# Side-chain swaps in a nanobody against methylglyoxal synthase

The target is methylglyoxal synthase: MVAFAREHVAFLKTCHIVATGTTGQMILDACPELSIRRLKSGPLGGDQQIGALISEGAIDALIFFVDPLSALPHDVDVKALTRLAIVYDIPMALNRATAKAVLRSQTT

The starting nanobody, numbered sequentially rather than by an antibody scheme: QVQLVESGGGLVQPGRSLRLSCAASGYTISKAYMAWYRQAPGKQRELVASISRLFGDKYADSVKGRFTISRDNGKNTVYLQMNSLKPEDTAVYYCNVRFRGYWGQGTQVTVSS

Structure prediction before any mutation:
Amino acid sequence: MVAFAREHVAFLKTCHIVATGTTGQMILDACPELSIRRLKSGPLGGDQQIGALISEGAIDALIFFVDPLSALPHDVDVKALTRLAIVYDIPMALNRATAKAVLRSQTT
Amino acid sequence: QVQLVESGGGLVQPGRSLRLSCAASGYTISKAYMAWYRQAPGKQRELVASISRLFGDKYADSVKGRFTISRDNGKNTVYLQMNSLKPEDTAVYYCNVRFRGYWGQGTQVTVSS
């Protein structure tokens, strides 16, 4: 996530970004110019807060990188967020390649 | 069918103001992430201003303090108030729904003495 944010800082500066507490802090540390609203950490309900925002129509794209080597505790949260993104028809990326494609579509 | 129709462009002298409108049909803008882009001849399209329902508005550095984005949900319309216009603001201005791929046709703004 941090490497992706560094690569796309020029575009991401134009966005309002919502992130879980730990992920948001890591991105801010690397890219302090980004406008990030930090939610709770994932273990403390940050993913549920993102889901609530999706259901309210406040999220216009979801970028959520899955780590397959440590994914078991996240698997329910990943499925819940992906289901909501499908229900509300918002662009979604679960890996860096798809996330790059989502961002590139915004410049053409 | 989604349509975005920009209007309000024209030829104006430096220091004057214009207000652009983007009327939407087939799409409700009240919760949408709306943006204005501009493209000058020979240049890349650049973001000018954006407005989010819950997270507010943002502006390119080149227009901060001079331009204001707003919306009227009752008219399903987004506005760009452009004050203190400069020759470098000359461009085609486009309305866009961010992350949805809907674009208007553009309206020409020319700032010249």
């Amino acid at each position: 996530m941090v490497a992706f944010a560094r690569e796309h800082v020029a575009f991401l500066k134009t966005c309002h970004i919502v992130a879980t507490g730990t992920t948001g802090q890591m991105i801010l540390d690397a890219c302090p110019e980004l406008s990030i609203r930090r939610l709770k950490s994932g273990p403390l309900g940050g993913d549920q807060q993102i889901g609530a925002l999706i259901s309210e129509g406040a999220i216009d794209a979801l970028i959520f990188f899955v780590d397959p080597l440590s994914a078991l505790p996240h698997d329910v949260d990943v499925k819940a967020l992906t289901r909501l993104a499908i229900v509300y028809d918002i662009p979604m990326a679960l890996n860096r390649a798809t996330a790059k494609a989502v961002l590139r579509s915004q410049t053409t | 069918q989604v349509q975005l129709v920009e209007s309000g462009g024209g030829l104006v002298q430096p220091g004057r103001s214009l207000r652009l409108s983007c009327a939407a049909s087939g799409y409700t803008i009240s919760k949408a992430y709306m943006a204005w882009y501009r493209q000058a001849p020979g240049k890349q399209r650049e973001l000018v201003a954006s407005i989010s329902r819950l997270f507010g508005d943002k502006y390119a550095d080149s227009v901060k303090g001079r331009f204001t984005i707003s919306r009227d949900n009752g008219k399903n319309t987004v506005y760009l108030q452009m004050n203190s216009l400069k020759p470098e603001d000359t461009a085609v201005y486009y309305c866009n729904v961010r992350f949805r791929g809907y674009w208007g046709q553009g309206t020409q703004v020319t700032v010249s003495s």

All structures and outcomes here are computed predictions, and real binding may differ.

## Candidate 1: F55→Y

Binder F55, in CDR2, rests against target H16, V18 and R37, and its backbone hydrogen-bonds to H16. With F55→Y, the predicted interface is about as good as that of the starting design.

Tyrosine keeps all these contacts, which suggests that the ring does the work and the hydroxyl adds little. F55 stays.

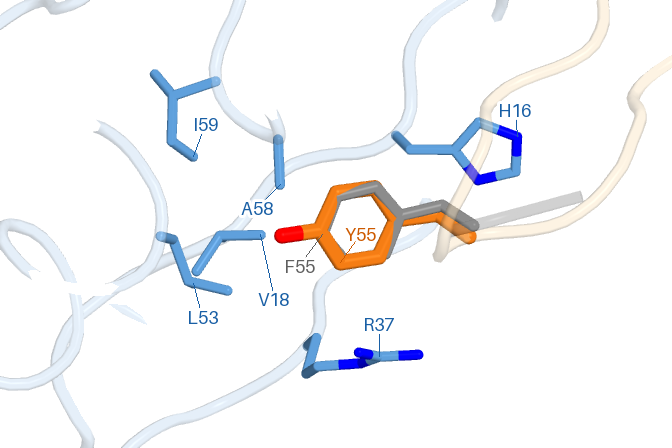
F55→Y, with the old side chain in gray, the new one in orange, and target residues including H16, V18 and R37 in blue. Dashes in these pictures mark polar contacts in a single prediction; the text counts only contacts that most of the models share.

## Candidate 2: R98→L

In CDR3, binder R98 hydrogen-bonds to both the backbone and the side chain of target T14. Against the best design so far, R98→L is predicted to be worse.

Leucine lies against target Q106 instead. Binder Y37 also gains contact with Q106, and binder F99 with target L103, while binder Y33 loses its bond to the T14 backbone. The new contacts apparently cannot repay the lost hydrogen bonds, so R98 stays.

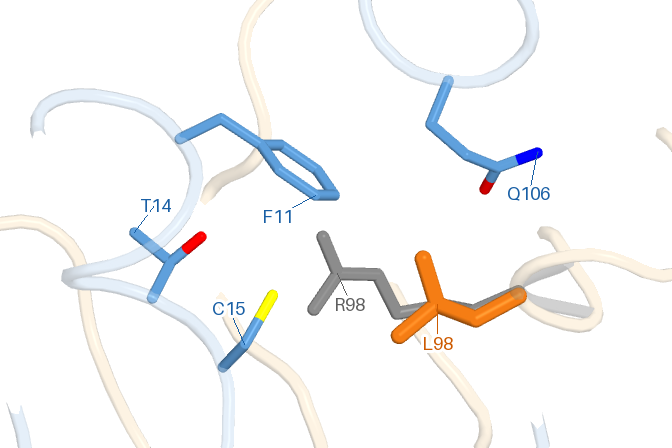
R98→L beside target F11, T14, C15 and Q106.

## Candidate 3: F55→V

This swap puts a small, branched side chain in place of the binder ring that covers target H16, V18 and R37. The F55→V nanobody is expected to bind more loosely than the best design so far.

Valine reaches only H16, and the backbone hydrogen bond is gone. Binder K58 trades packing against target C15 for a bond to its backbone. Valine is hydrophobic but probably too short to span this patch, and F55 is kept.

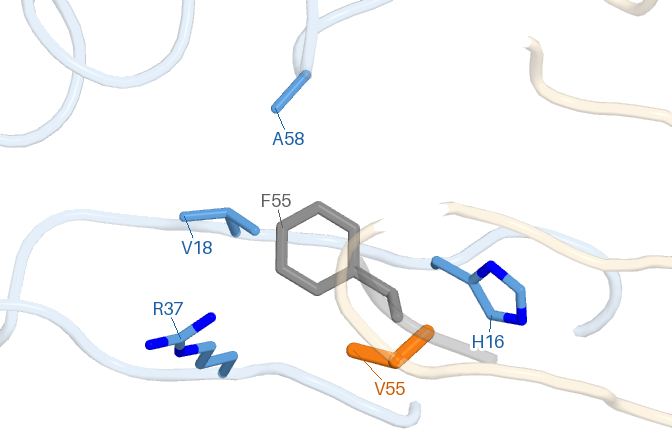
F55→V near target H16, V18, R37 and A58.

## Candidate 4: R100→Y

Binder R100, in CDR3, forms a salt bridge with target D89, bonds to its backbone and leans on target I90. R100→Y is predicted to be unfavorable for binding.

Tyrosine retains the backbone bond and meets target P91 instead of I90, while binder R98 picks up target F11. The likely cost is the salt bridge, which a neutral ring cannot form. R100 remains.

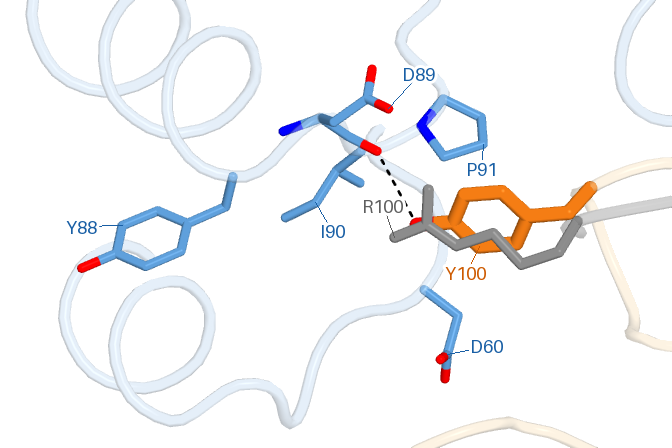
R100→Y with target D89, I90 and P91.

## Candidate 5: G56→D

Binder G56, in CDR2, hydrogen-bonds to target H16 through its backbone. The modelled effect of G56→D on binding is roughly neutral.

Aspartate makes the same bond, which needs no particular side chain. Binder F55 loses its own bond to H16 and binder F99 loses touch with target V102, at no evident cost. Without a gain, G56 stays.

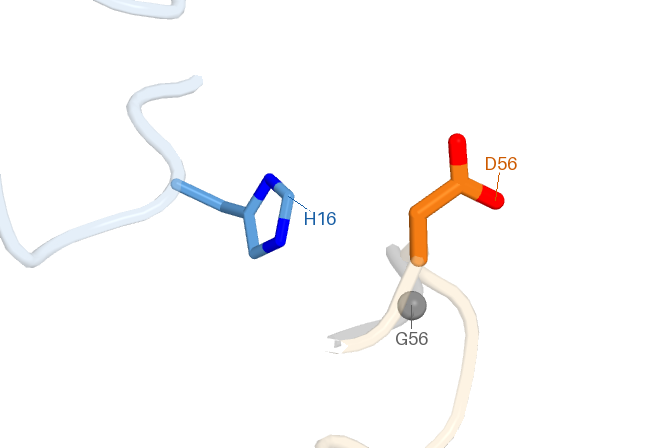
G56→D next to target H16.

## Candidate 6: R53→I

Binder R53, in CDR2, donates a hydrogen bond to the backbone of target E56. R53→I is predicted to weaken binding.

Isoleucine only grazes target A58. Binder K31 takes over the E56 bond and binder L54 reaches target L53, but binder F55 and G56 lose their bonds to target H16, and binder K58 leaves target T14. Isoleucine seems to unsettle the loop while offering little packing of its own. The swap is dropped.

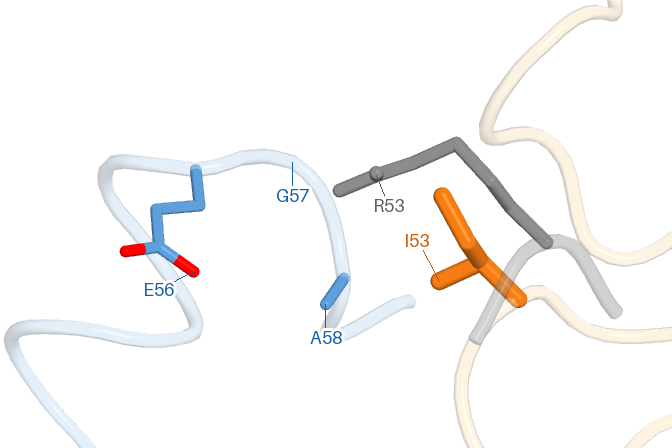
R53→I beside target E56, G57 and A58.

## Candidate 7: F99→L

Binder F99, in CDR3, nestles among target F11, D60, A61, V102 and Q106, with a backbone hydrogen bond to Q106. With F99→L, the predicted interface is far worse than that of the best design so far.

The nanobody can no longer be placed reliably on the target, so there are no new contacts to read. A reasonable inference is that the broad ring anchors CDR3 in a pocket that leucine cannot fill. F99 is retained.

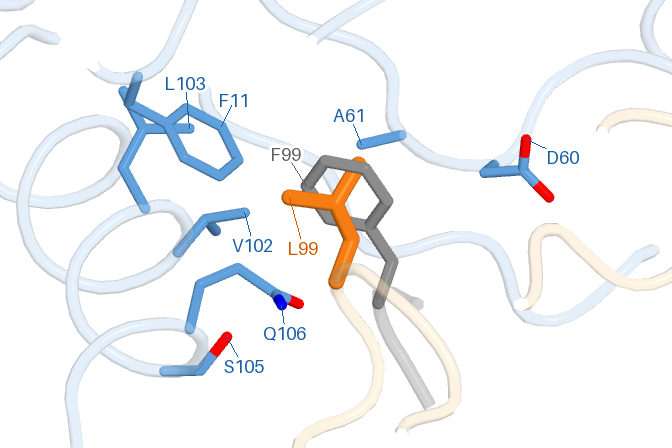
F99→L among target F11, D60, A61, V102 and Q106.

## Candidate 8: D57→T

Binder D57, in CDR2, makes only glancing contact with target H16. Compared with the best design so far, D57→T is computed to be better.

Threonine touches H16 just as lightly, so the contacts do not explain the gain. Removing a negative charge or changing the loop's conformational preferences might contribute. D57→T is carried forward.

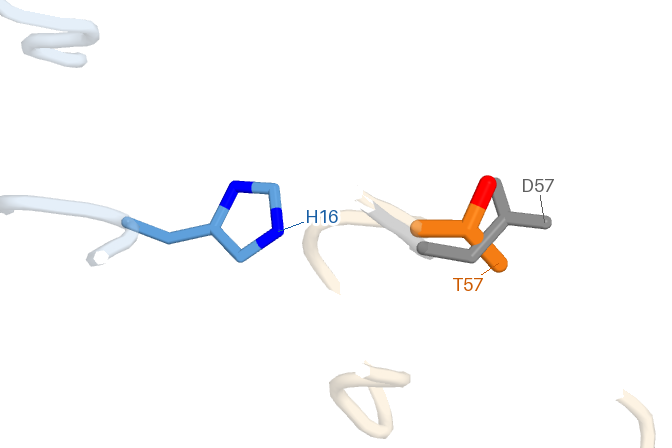
D57→T alongside target H16.

## Candidate 9: F55→Y with T57 in place

In the updated design, binder F55 still lies against target H16, V18 and R37 and bonds to H16 through its backbone. The F55→Y nanobody is expected to bind on a par with the best design so far.

Tyrosine keeps the bond and the packing against H16 and V18 but loses R37. Either aromatic ring appears to serve, and F55 stays.

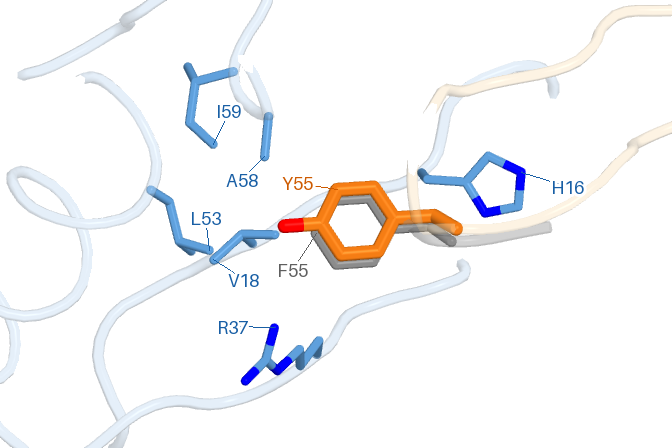
F55→Y with target H16, V18, R37 and L53.

## Candidate 10: S50→Y

Binder S50, at the start of CDR2, just brushes target T14. S50→Y is predicted to be strongly unfavorable for binding.

No dependable bound arrangement emerges. Serine probably occupies a space too tight for a tyrosine ring: a residue with little contact does not necessarily have room to grow. S50 is kept.

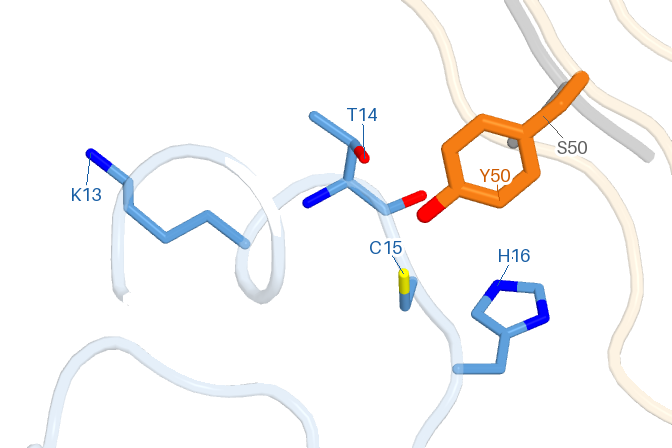
S50→Y near target K13, T14, C15 and H16.

## Candidate 11: T28→N

Binder T28, in CDR1, has no consistent contact with the target. The computed effect of T28→N on binding is about neutral.

Asparagine finds no lasting partner either, so this exchange of small polar residues probably lies too far from the interface to matter. T28 remains.

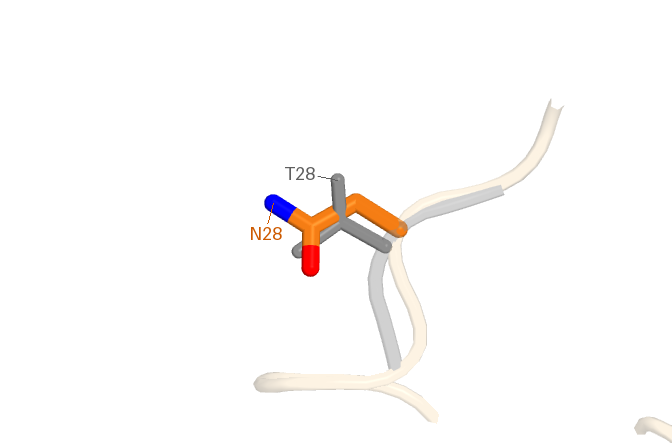
T28→N, with no target residue close enough to be drawn.

## Candidate 12: T57→P

Binder T57, the threonine adopted in CDR2, lightly touches target H16. T57→P is expected to weaken binding.

Proline's contact is equally faint, but its neighbors shift. Binder S52 gains a bond to H16, and binder R53 and L54 meet target A58 and L53, respectively. Meanwhile H16 loses its packing with binder Y33 and its bond with binder F55, and target C15 loses binder K58. Proline restricts the backbone and lacks an amide hydrogen, so it may distort the loop. T57 stays.

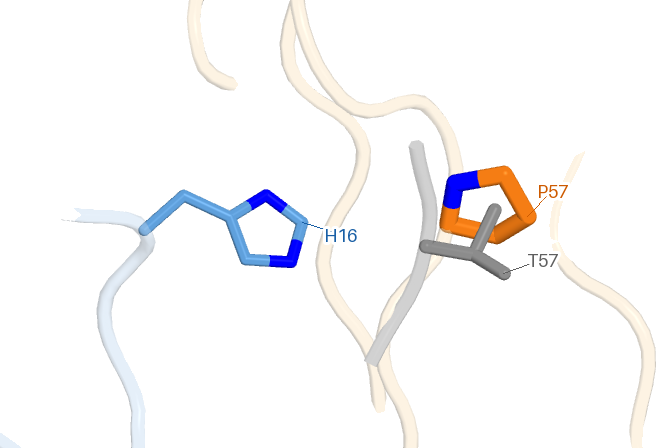
T57→P next to target H16.

## Candidate 13: R53→F

This swap replaces the binder arginine that bonds to the backbone of target E56 with an aromatic ring. With R53→F, the predicted interface is better than that of the best design so far.

Phenylalanine settles against target A58, and binder K31 supplies the bond to E56. K31 does the same with isoleucine at 53, so that bond alone is unlikely to explain the gain. More plausibly, a flat ring covers the small alanine better, and it does so without costing the loop its bonds to target H16. R53→F is carried forward alongside D57→T.

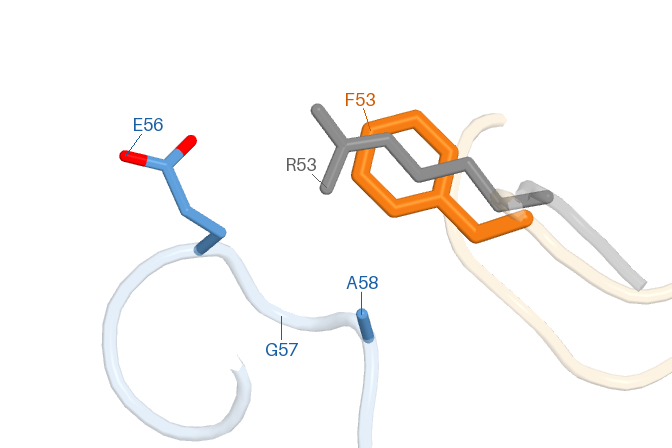
R53→F beside target E56, G57 and A58.

## Candidate 14: S52→N

Binder S52, in CDR2, is in marginal contact with target H16. Against the best design so far, S52→N is predicted to be far worse.

Asparagine skims target H16, A58 and D60, and binder F53 gains target G57. However, binder F55 loses both its backbone bond to H16 and its packing against target L53. The larger side chain may wedge the loop out of position, though these modest changes only partly explain so large a drop. S52 stays.

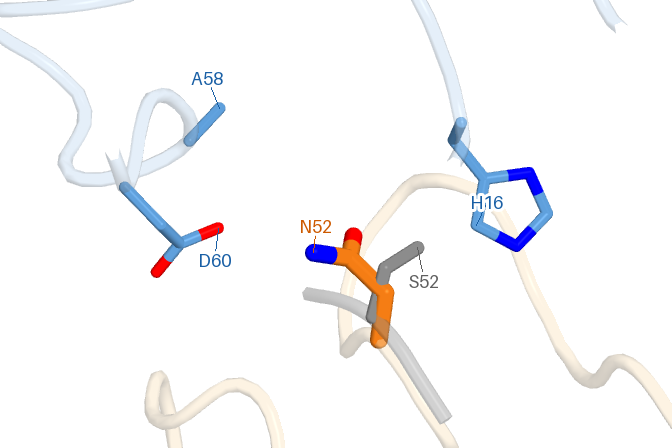
S52→N among target H16, A58 and D60.

## Candidate 15: Y33→W

Binder Y33, in CDR1, bonds to the backbone of target H16 and presses against target H16 and D60. Y33→W is modelled as roughly neutral for binding.

Tryptophan gives up the H16 contacts, keeps D60 and adds target C15. Its larger surface may offset the missing hydrogen bond. Y33 is retained.

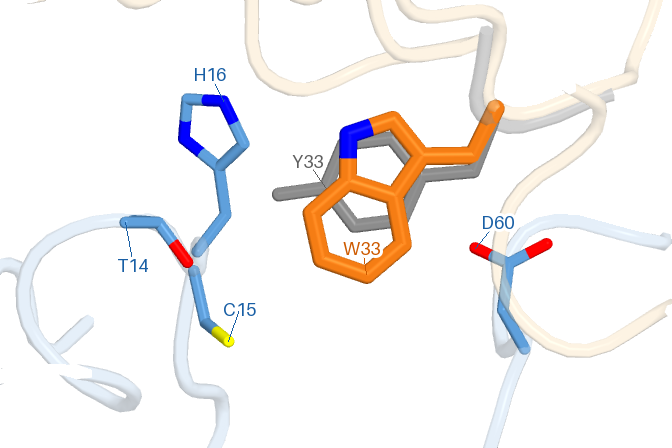
Y33→W with target T14, C15, H16 and D60.

## Candidate 16: F53→Y

Binder F53 lies against target A58. The expected effect of F53→Y on binding is about neutral.

Tyrosine sits on A58 too, with no new bond from its hydroxyl. This supports the idea that the ring is what counts here. F53 stays.

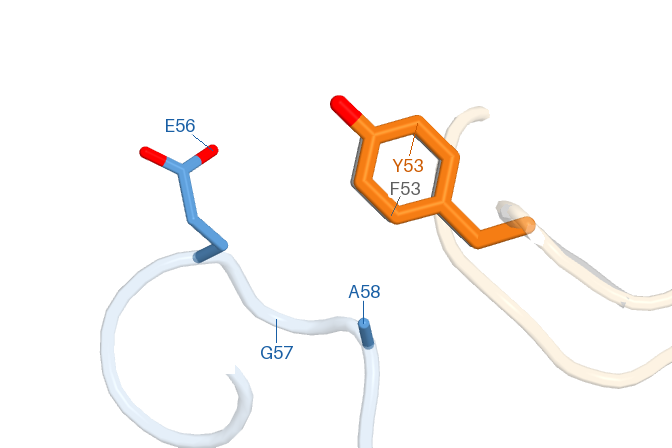
F53→Y near target E56, G57 and A58.

## Candidate 17: L54→D

Binder L54, in CDR2, also rests on target A58. L54→D is predicted to weaken binding greatly.

Aspartate still contacts A58 but brings a negative charge close to target E56. Repulsion between the two acids, together with the loss of a hydrophobic side chain, is the likely cause. L54 is kept.

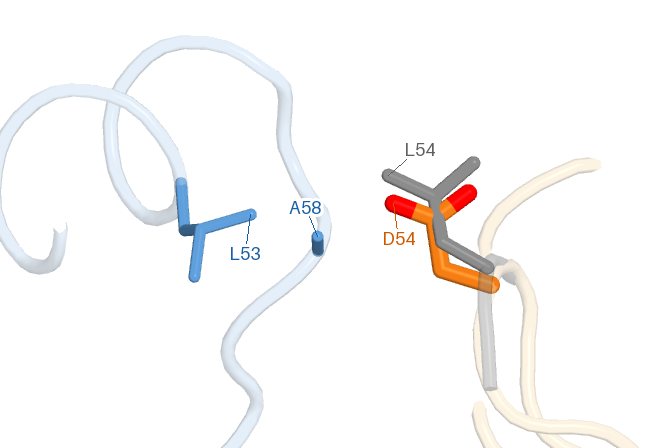
L54→D beside target L53 and A58.

## The design with R53→F/D57→T

The best design overall carries R53→F/D57→T: QVQLVESGGGLVQPGRSLRLSCAASGYTISKAYMAWYRQAPGKQRELVASISFLFGTKYADSVKGRFTISRDNGKNTVYLQMNSLKPEDTAVYYCNVRFRGYWGQGTQVTVSS

It is predicted to be far better than the starting nanobody, with moderate confidence in the modelled interface.

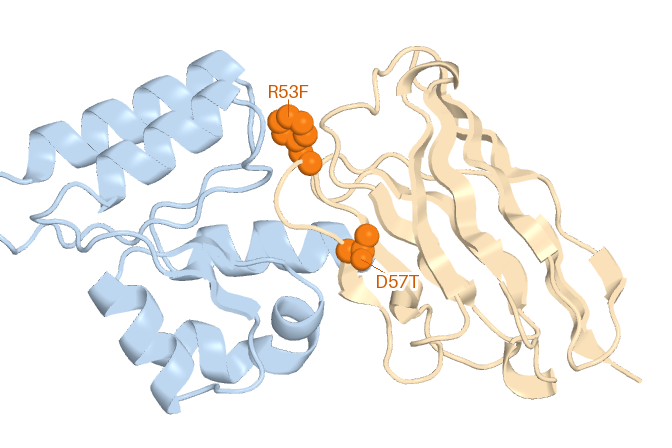
The whole final complex, with the target in pale blue, the binder in pale orange and the side chains of R53→F/D57→T as orange spheres.

## What this target wants from a binder

In CDR3, the predictions favor a phenylalanine flanked by arginines. Binder F99 fills the pocket around target F11, A61 and V102, binder R98 hydrogen-bonds to target T14, and binder R100 pairs with target D89.

In CDR2, they favor phenylalanine or tyrosine at 53 and leucine at 54 to cover target A58, plus either ring at 55 to span target H16 and V18. Threonine is the best of the residues tried at 57, for reasons the contacts leave open. Target H16 is a hub, held by the backbone of binder 55 and 56 and by binder Y33 and K58, although tryptophan serves about as well at 33.

The predictions argue against enlarging the binder's serines at 50 and 52, placing an acid at 54 near target E56, or putting proline at 57. They also disfavor giving up the arginines at 98 and 100, and using branched aliphatic side chains at 53, 55 and 99, where aromatic rings fare better.